# Side-chain changes in a minibinder against 3-deoxy-manno-octulosonate cytidylyltransferase

The target is 3-deoxy-manno-octulosonate cytidylyltransferase from Pseudomonadota.

Target sequence: MANIHIVIPARLKSTRLPNKMLADIAGKPMIQRVYEQVTKSKFDSIIIATDSQKIKDIAKSFGAKVVLTRDDHQSGTDRIAEAVTKLGFADEDIVVNVQGDEPLIPIENIEQAAQLLIDKSEAVVSTLCEKITDVEDIYNPNNVKVVFDKNNYALYFSRASIPFERGFSEKEQINISEFFRHIGIYAYRVAFLKHYAELTVSPIEKYEALEQLKVLYNGYKIAIEQSAKSTPAGVDTLQDLEKVRKLFNV

Starting binder sequence: MFEGLTKEEKEYLLEKYKEYVSYVLSNAEFYAKNGWDDGGSATYTMEEIYEMFLEYVDEYLEEFKNQ

The predicted pose of the binder on its target:
């Protein structure tokens, strides 16, 4: 039985909302709120991976296991790959990436991403999606659209409106039922993460600004299914932070 | 700081900048209350805060237009 590890990447410096991982949410830093959410389920380990001695010290104070990682990583995936290697996780193990700015992430979605990868032995990565219910969201390039096959393998991700629905001239004519938004939670096989840095860089990944396209470009499968729970937005702005604070200050 | 903005747009950006600075300063207070002496290393300079704020000016102006 493969072990399931949760890795919470946490950079100290953030540009949109400075030091947001340490922002106060009803008396606890955001990273602690995420950690506590994850502990509501049973995982084989829960690790905070950070470039910051300050985050490391704070995380140890609330009982979390922490790995110090390089501060020059270009992606969260590379940070997680470093952590996995340093901790000596077995090749057959699974890692779920839980973002340090998602204190409201549903546990069910974390468990689902891990289980999906267990169930789909041909995939190296799993992720989730949800139906789009507002036509404007189909055309918003900040929403990533995904199409997948009958066996729950992703075919493509794009900021463009996919699939293309032929035969209409107005947005209100579109049949929205086959449009899905990608939810940015991922599970990975440890064996795959250990070789992630060796993957061929893809031009399409840069065109879309979507890292997961590197996985598809290199011929690997991504398992995907509709999420069990609606996923609240992460915290990126002061407005987001205040909304989350109100939920915890009840 | 931006040519071509109305007086109202400039006033809105100033208010948002003050909120942004206040947020950063409140982090230091929160750390002190919890005994997490940051040694000043996690504190951004005012120049760094200003440069970070500038990256989001277009978003703030869009908020203003949609009020």
């Amino acid at each position: 039985m493969a072990n399931i590890h949760i890795v919470i990447p946490a950079r100290l410096k953030s540009t949109r909302l400075p030091n947001k991982m340490l922002a106060d949410i009803a008396g606890k830093p955001m990273i602690q709120r995420v950690y506590e959410q994850v502990t509501k389920s049973k995982f084989d380990s829960i690790i905070i991976a950070t470039d910051s001695q300050k985050i490391k010290d704070i995380a140890k104070s609330f009982g979390a296991k922490v790995v110090l990682t390089r501060d020059d990583h270009q992606s969260g995936t590379d940070r997680i790959a470093e952590a996995v290697t340093k901790l000596g996780f077995a090749d057959e193990d699974i890692v779920v990436n839980v973002q340090g700015d998602e204190p409201l992430i549903p546990i069910e979605n974390i468990e689902q991403a891990a289980q999906l990868l267990i169930d789909k032995s041909e995939a190296v990565v799993s992720t989730l999606c949800e139906k789009i219910t507002d036509v404007e969201d189909i055309y918003n390039p900040n929403n990533v659209k995904v199409v997948f096959d009958k066996n729950n393998y992703a075919l493509y991700f794009s900021r463009a409106s996919i699939p293309f629905e032929r035969g209409f001239s107005e947005k209100e004519q579109i049949n929205i039922s086959e449009f899905f938004r990608h939810i940015g939670i991922y599970a990975y096989r440890v064996a795959f993460l250990k070789h992630y840095a060796e993957l061929t860089v893809s031009p399409i990944e840069k065109y879309e600004a979507l890292e997961q396209l590197k996985v598809l470009y290199n011929g690997y499968k991504i398992a995907i299914e509709q999420s069990a729970k609606s996923t609240p937005a992460g915290v990126d702005t002061l407005q987001d932070l205040e909304k989350v604070r109100k939920l915890f200050n009840v | 700081m931006f040519e071509g903005l109305t007086k109202e747009e400039k006033e809105y950006l100033l208010e948002k900048y003050k909120e942004y600075v206040s947020y950063v300063l409140s982090n230091a207070e929160f750390y002190a209350k919890n005994g997490w002496d940051d040694g000043g290393s996690a504190t951004y300079t005012m120049e760094e805060i200003y440069e970070m704020f500038l990256e989001y000016v277009d978003e703030y102006l869009e908020e203003f237009k949609n009020q």

All structures and binding outcomes here are computed, not measured.

## Helix 1 and the connecting loop

Round 1 makes Y31I/Y44F. Binder Y31, in helix 1, rests against target L22. Binder Y44, in the loop, contacts target K13, P18 and N19, with hydrogen bonds to N19 and the S14 backbone. Once the pair is introduced, the design is predicted to bind more tightly, and it becomes the running best.

I31 reaches target N19 and L22, while F44 only grazes target P18 and N19. Binder N27 gains a hydrogen bond to the target N19 backbone, and contacts around target T15 and R16 rearrange. The smaller side chains may let the binder settle differently, but neither change can be credited alone.

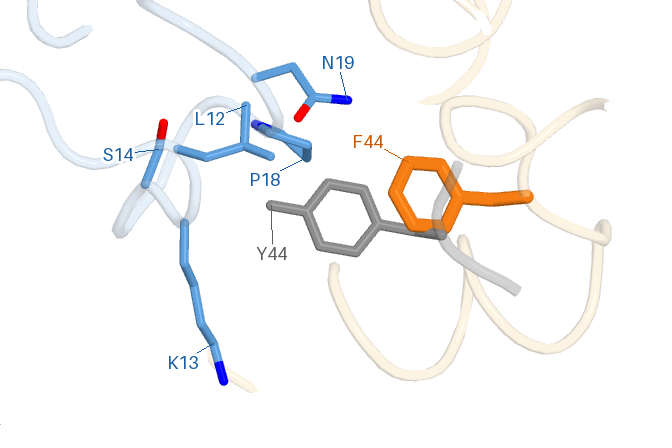
Y44F near target L12, K13, S14, P18 and N19, with the old side chain gray, the new one orange and target residues blue. These views use one predicted model apiece and draw its polar contacts as dashes; the text goes by what most predictions agree on, which may be fewer bonds.

Round 2 makes F30Y/D38P. Binder F30, in helix 1, lies across target D24, G27, K28 and P29, and loop residue D38 brushes target K54. Against the running best, the variant is at a large disadvantage in predicted binding and is dropped. It cannot be placed reliably on the target. Proline may distort the loop, although this round cannot separate the two changes.

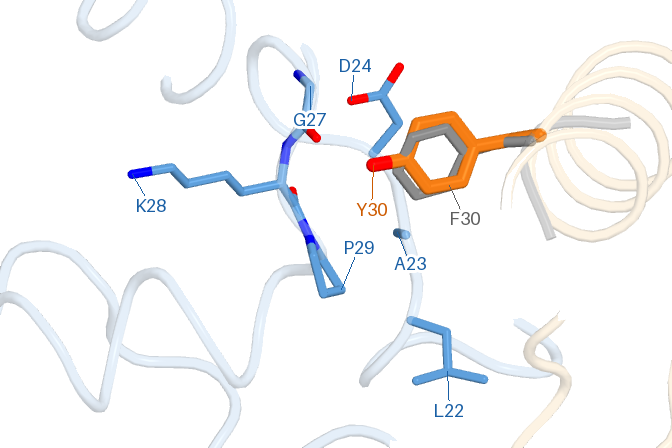
F30Y, overlaid on the earlier pose, near target D24, G27, K28 and P29.

Round 3 makes I31A, trimming the side chain that meets target N19 and L22. For binding to the target, the change is predicted to be inconsequential, and I31 stays. A31 has no lasting contact and binder N27 loses its bond to target N19, while binder D37 now meets target K54. The packing at position 31 appears dispensable.

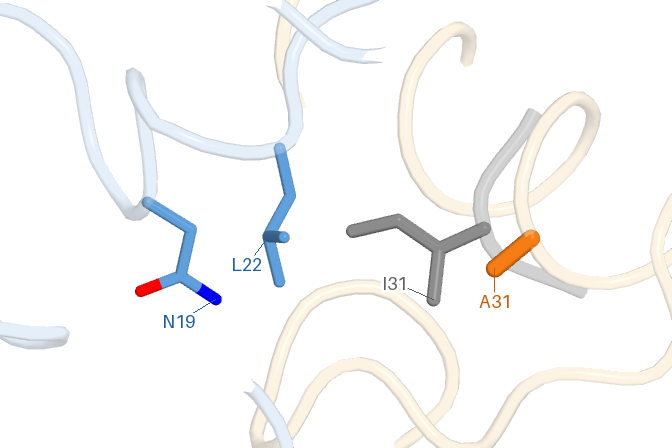
I31A beside target N19 and L22.

## Around the target's T15–N19 loop

Round 4 makes Y60R in helix 2, where the tyrosine leans against target R16. With this change, the design becomes a weaker binder in the prediction, so Y60 is kept. The variant's pose is uncertain. Placing a positive charge beside the target's arginine is a plausible cause.

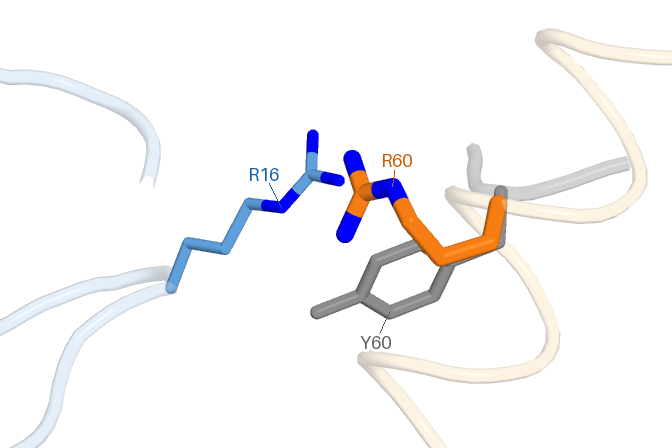
Y60R, overlaid on the earlier pose, beside target R16.

Round 5 makes Y56F, also in helix 2. The tyrosine contacts target T15 and R16 and hydrogen-bonds to the T15 backbone. Y56F versus the running best is a tie in computed binding, and the change is not carried forward. F56 keeps the packing without the hydrogen bond, suggesting that the hydroxyl adds little.

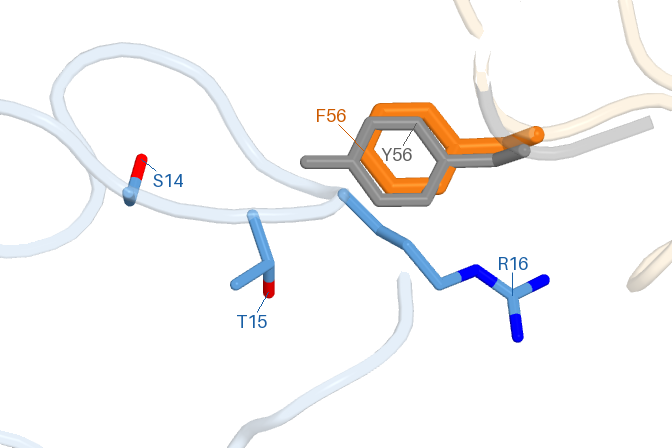
Y56F beside target S14, T15 and R16.

Round 6 makes Y20S/E63Q. Binder Y20, in helix 1, covers target P18, and binder E63, in helix 2, forms a salt bridge with target R16. For predicted binding, the pair is very harmful and is discarded. No dependable pose emerges. Removing the ring, removing the charge or both could be responsible.

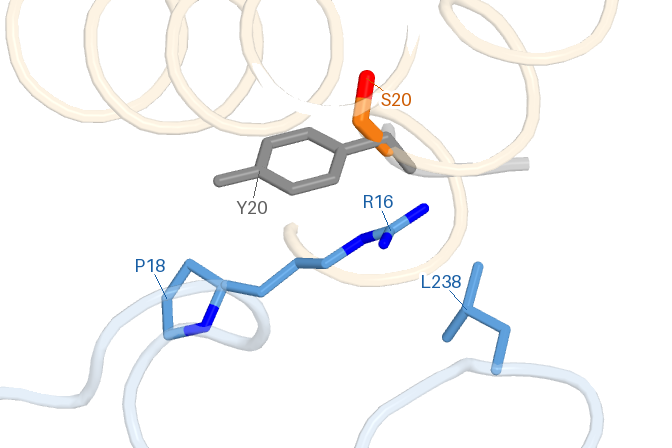
Y20S, overlaid on the earlier pose, near target R16, P18 and L238.

Round 7 makes Y20Q/W36K, replacing the tyrosine over target P18 and a loop tryptophan that lies against target P29 and I58. Once both are introduced, the design is expected to bind far more weakly, and the running best stands. The new contacts cannot be assigned with confidence. Each change puts a flexible polar side chain where a ring met nonpolar surface, so either may contribute.

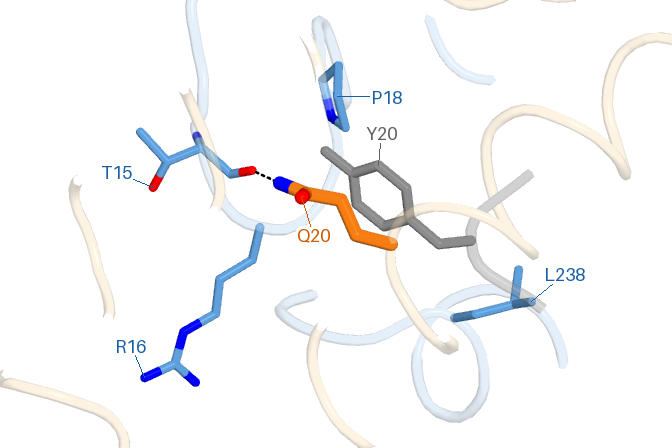
Y20Q near target T15, R16, P18 and L238.

Round 8 makes N27D in helix 1, where the asparagine hydrogen-bonds to the target N19 backbone. In modelled binding, the advantage goes to the running best by a wide margin. The variant has no well-defined placement. Aspartate is similar in size but charged and unable to donate a side-chain hydrogen bond, so burying it near backbone carbonyls is probably costly.

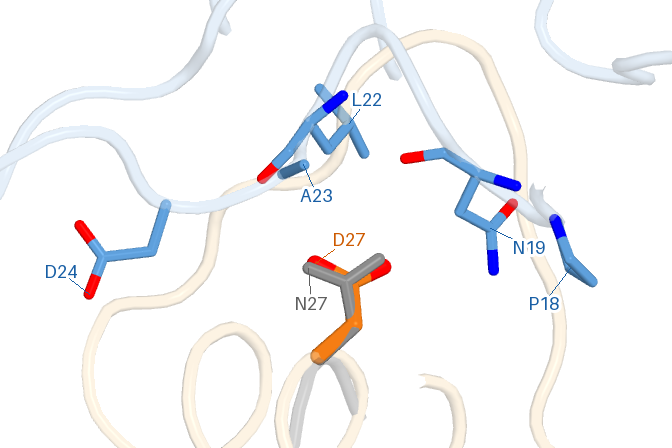
N27D, overlaid on the earlier pose, near target P18, N19, L22, A23 and D24.

Round 9 makes Y20E, this time changing only the residue over target P18. For binding to the target, it is predicted to be severely harmful, and Y20 remains. The pose is again unresolved. Every variant with a polar, nonaromatic residue here fares badly, consistent with a need to cover the proline ring, for which aromatic faces are well suited.

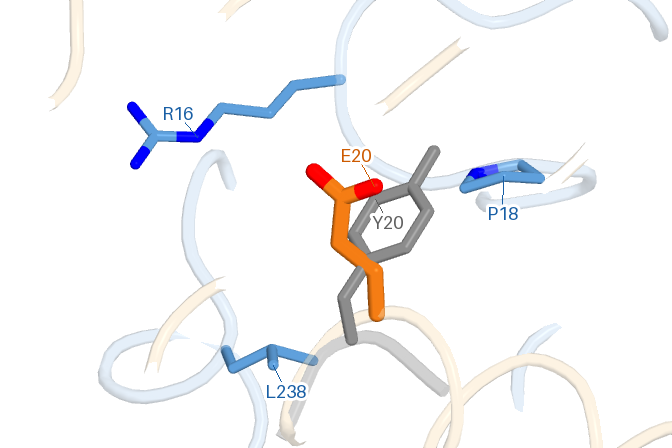
Y20E, overlaid on the earlier pose, near target R16, P18 and L238.

Round 10 makes Y56L, returning to the tyrosine that contacts target T15 and R16 and bonds to the T15 backbone. With leucine in place, the design becomes a tighter predicted binder and the new running best.

L56 still meets both target residues. Binder W36 gains a backbone hydrogen bond to target K54, and binder A42 also meets K54. Binder I31 and M52 lose contact with target N19 and P18, respectively. Since phenylalanine only ties, the benefit probably comes from leucine's size or shape rather than from removing the hydroxyl.

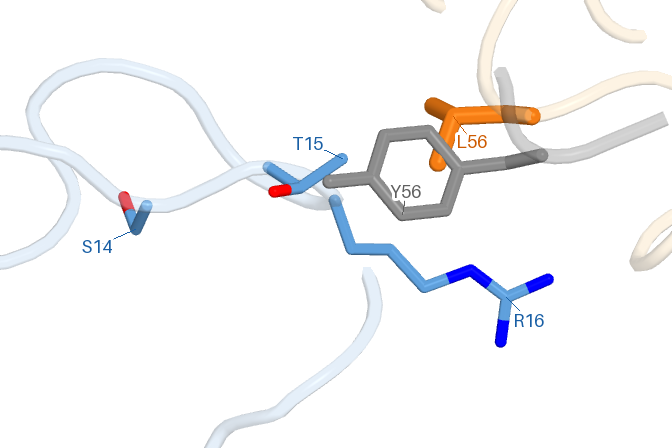
Y56L beside target S14, T15 and R16.

## The binder loop facing target K54

Round 11 makes A42L, at an alanine that touches target K54. Compared with the running best, the variant has the advantage in predicted binding and replaces it. L42 contacts target L12, L22 and K54, and its backbone hydrogen-bonds to target N19. The longer side chain likely fills nonpolar space that alanine cannot reach.

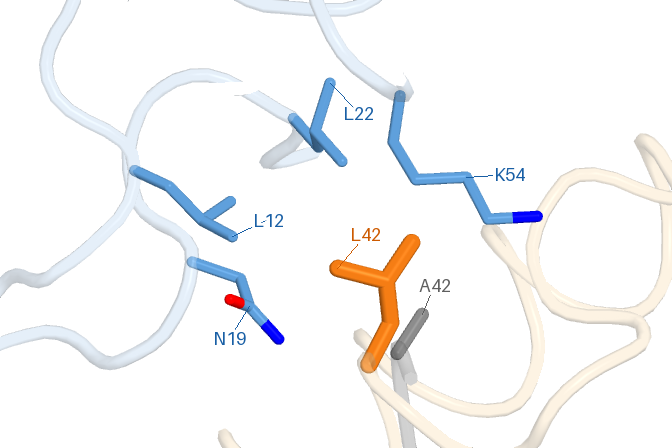
A42L among target L12, N19, L22 and K54.

Round 12 makes W36I/D37E. Binder W36 lies against target P29 and I58, and binder D37 makes marginal contact with target K54. For computed binding, the pair is harmful and is not kept. I36 only skims target D57, E37 finds no consistent partner, and binder L42 loses target L22. Loss of the tryptophan's broad surface is a plausible cause, though D37E may share in it.

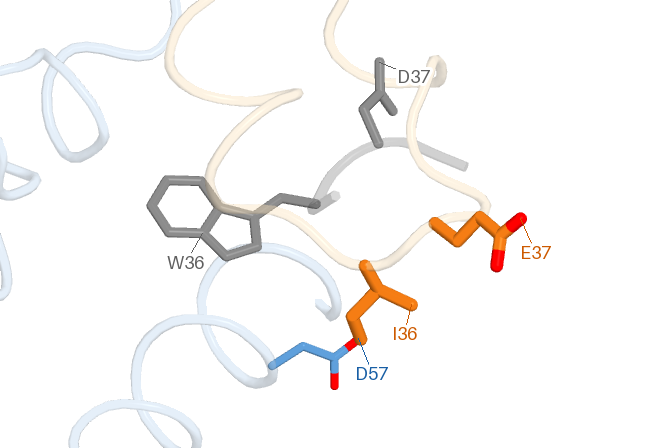
W36I/D37E near target D57, with the earlier binder overlaid on the new pose.

## Helix 1 and the loop around target L22–P29

Round 13 makes F30M, where the ring spans target A23, D24, G27, K28 and P29. Once methionine is introduced, the design is predicted to be a much weaker binder, so F30 stays. M30 keeps these contacts except A23. However, binder V24 loses target P18, and binder N27 trades its bonds to the target P18 and N19 backbone for one to the D24 backbone. The ring may help position helix 1.

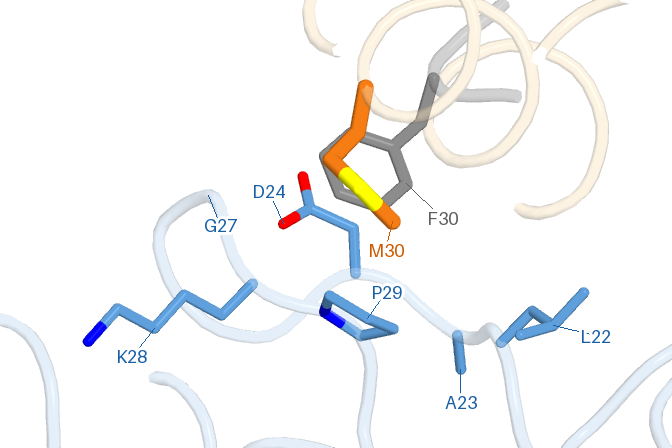
F30M against target A23, D24, G27, K28 and P29.

Round 14 makes N27T/G39D. Binder N27 bonds to the backbone of target P18 and N19, while loop residue G39 has no persistent contact. Set against the running best, the variant wins on predicted binding, and both changes are carried forward.

T27 sits lightly against target P18, N19, L22 and A23. Binder D39 and D37 now both form salt bridges with target K54. Binder I31 regains target N19, and binder L42 loses target L22. Charge pairing may outweigh the lost hydrogen bonds, or threonine may fit more easily; neither change is tested alone.

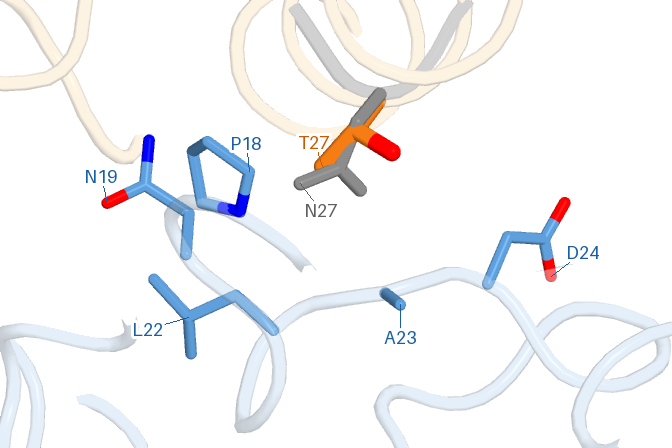
N27T near target P18, N19, L22, A23 and D24.

Round 15 makes F30E, again replacing the ring over target A23, D24 and G27–P29. For binding to the target, the change is modelled as harmful and is set aside. E30 forms a salt bridge with target R245 but lies close to the negative charge of target D24, and binder W36 loses its bond to target K54. Repulsion and lost packing probably cost more than the salt bridge returns.

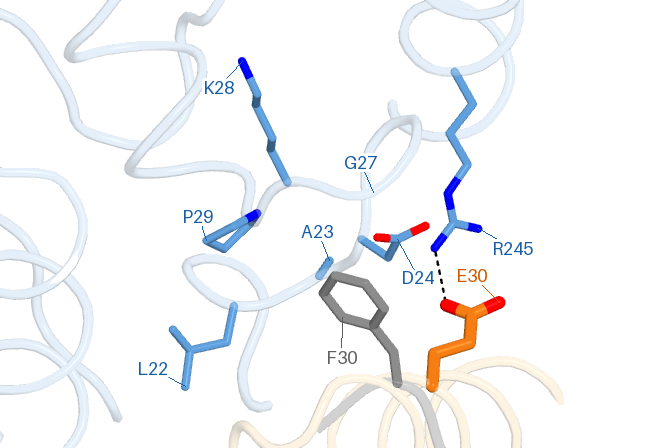
F30E near target D24, G27, K28, P29 and R245.

Round 16 makes I31L, at the isoleucine touching target N19 and L22. With this change, the design is expected to bind neither more tightly nor more weakly, and I31 is retained. L31 meets only target L22, binder F30 loses target A23, and binder W36 loses its bond to target K54. Together with the alanine result, this suggests that position 31 accepts aliphatic side chains of different shapes.

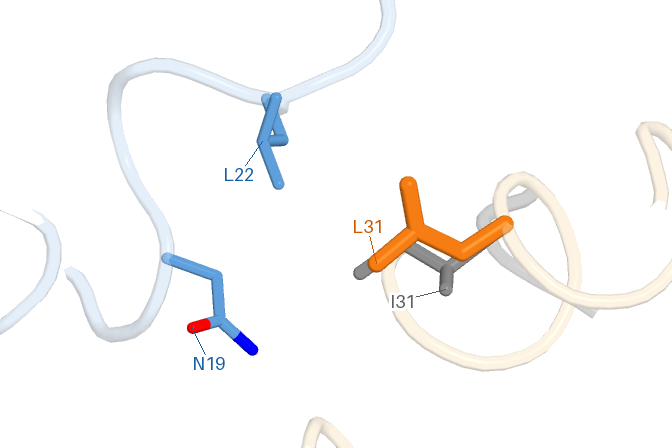
I31L beside target N19 and L22.

Round 17 makes W36V. The tryptophan contacts target P29 and I58, and its backbone bonds to target K54. Between the variant and the running best, predicted binding favors the running best. V36 keeps the hydrogen bond and the I58 contact but no longer reaches P29. A large side chain seems necessary to span both target residues.

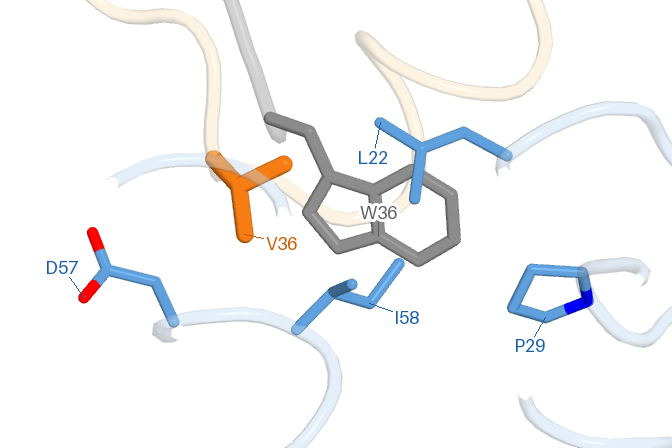
W36V near target L22, P29, D57 and I58.

Round 18 makes F30Y alone, at the ring covering target A23, D24 and G27–P29. For predicted binding, the change is inconsequential, and F30 is kept. Y30 contacts target D24 and hydrogen-bonds to the target G27 backbone, which may offset its reduced packing. This points to D38P as the likelier problem in round 2, although the surrounding binder has changed since then.

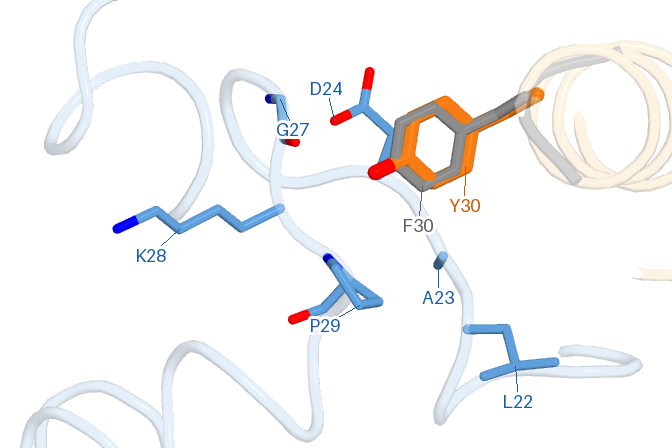
F30Y against target A23, D24, G27, K28 and P29.

## The whole interface

The best design in the series is that of round 14. It differs from the start by N27T/Y31I/G39D/A42L/Y44F/Y56L, ranks far above it in predicted binding, and has a confidently modelled interface.

Final binder sequence: MFEGLTKEEKEYLLEKYKEYVSYVLSTAEFIAKNGWDDDGSLTFTMEEIYEMFLELVDEYLEEFKNQ

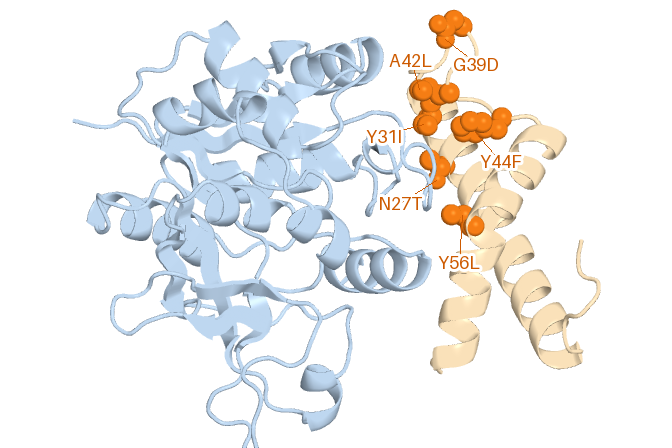
The final complex, with the target pale blue, the binder pale orange and the side chains that differ from the start as orange spheres.

The predictions favor aromatic side chains at four binder positions: Y20 over target P18, phenylalanine or tyrosine at 30 beside target D24 and G27, W36 across target P29 and I58, and Y60 against target R16. They favor leucine at binder position 42, near target L12 and K54, and at 56, against target T15 and R16. Binder position 31 tolerates alanine, leucine or isoleucine. Binder Y23 contacts target L17, P18, A23, L238 and L241, but is never varied.

In the best model, acidic binder residues meet the target's positive charges: D37 and D39 pair with target K54, and E59 and E63 with target R16. Their individual contributions are not isolated, nor are those of binder T27 and F44.

The predictions argue against negative charge at binder positions 20, 27 and 30, arginine at 60, methionine at 30 and small branched side chains at 36. Proline at 38 is also suspect. Overall, they favor keeping the target's prolines covered by rings, leaving binder position 27 neutral, and placing acids where they can pair with a positive charge without displacing aromatic packing.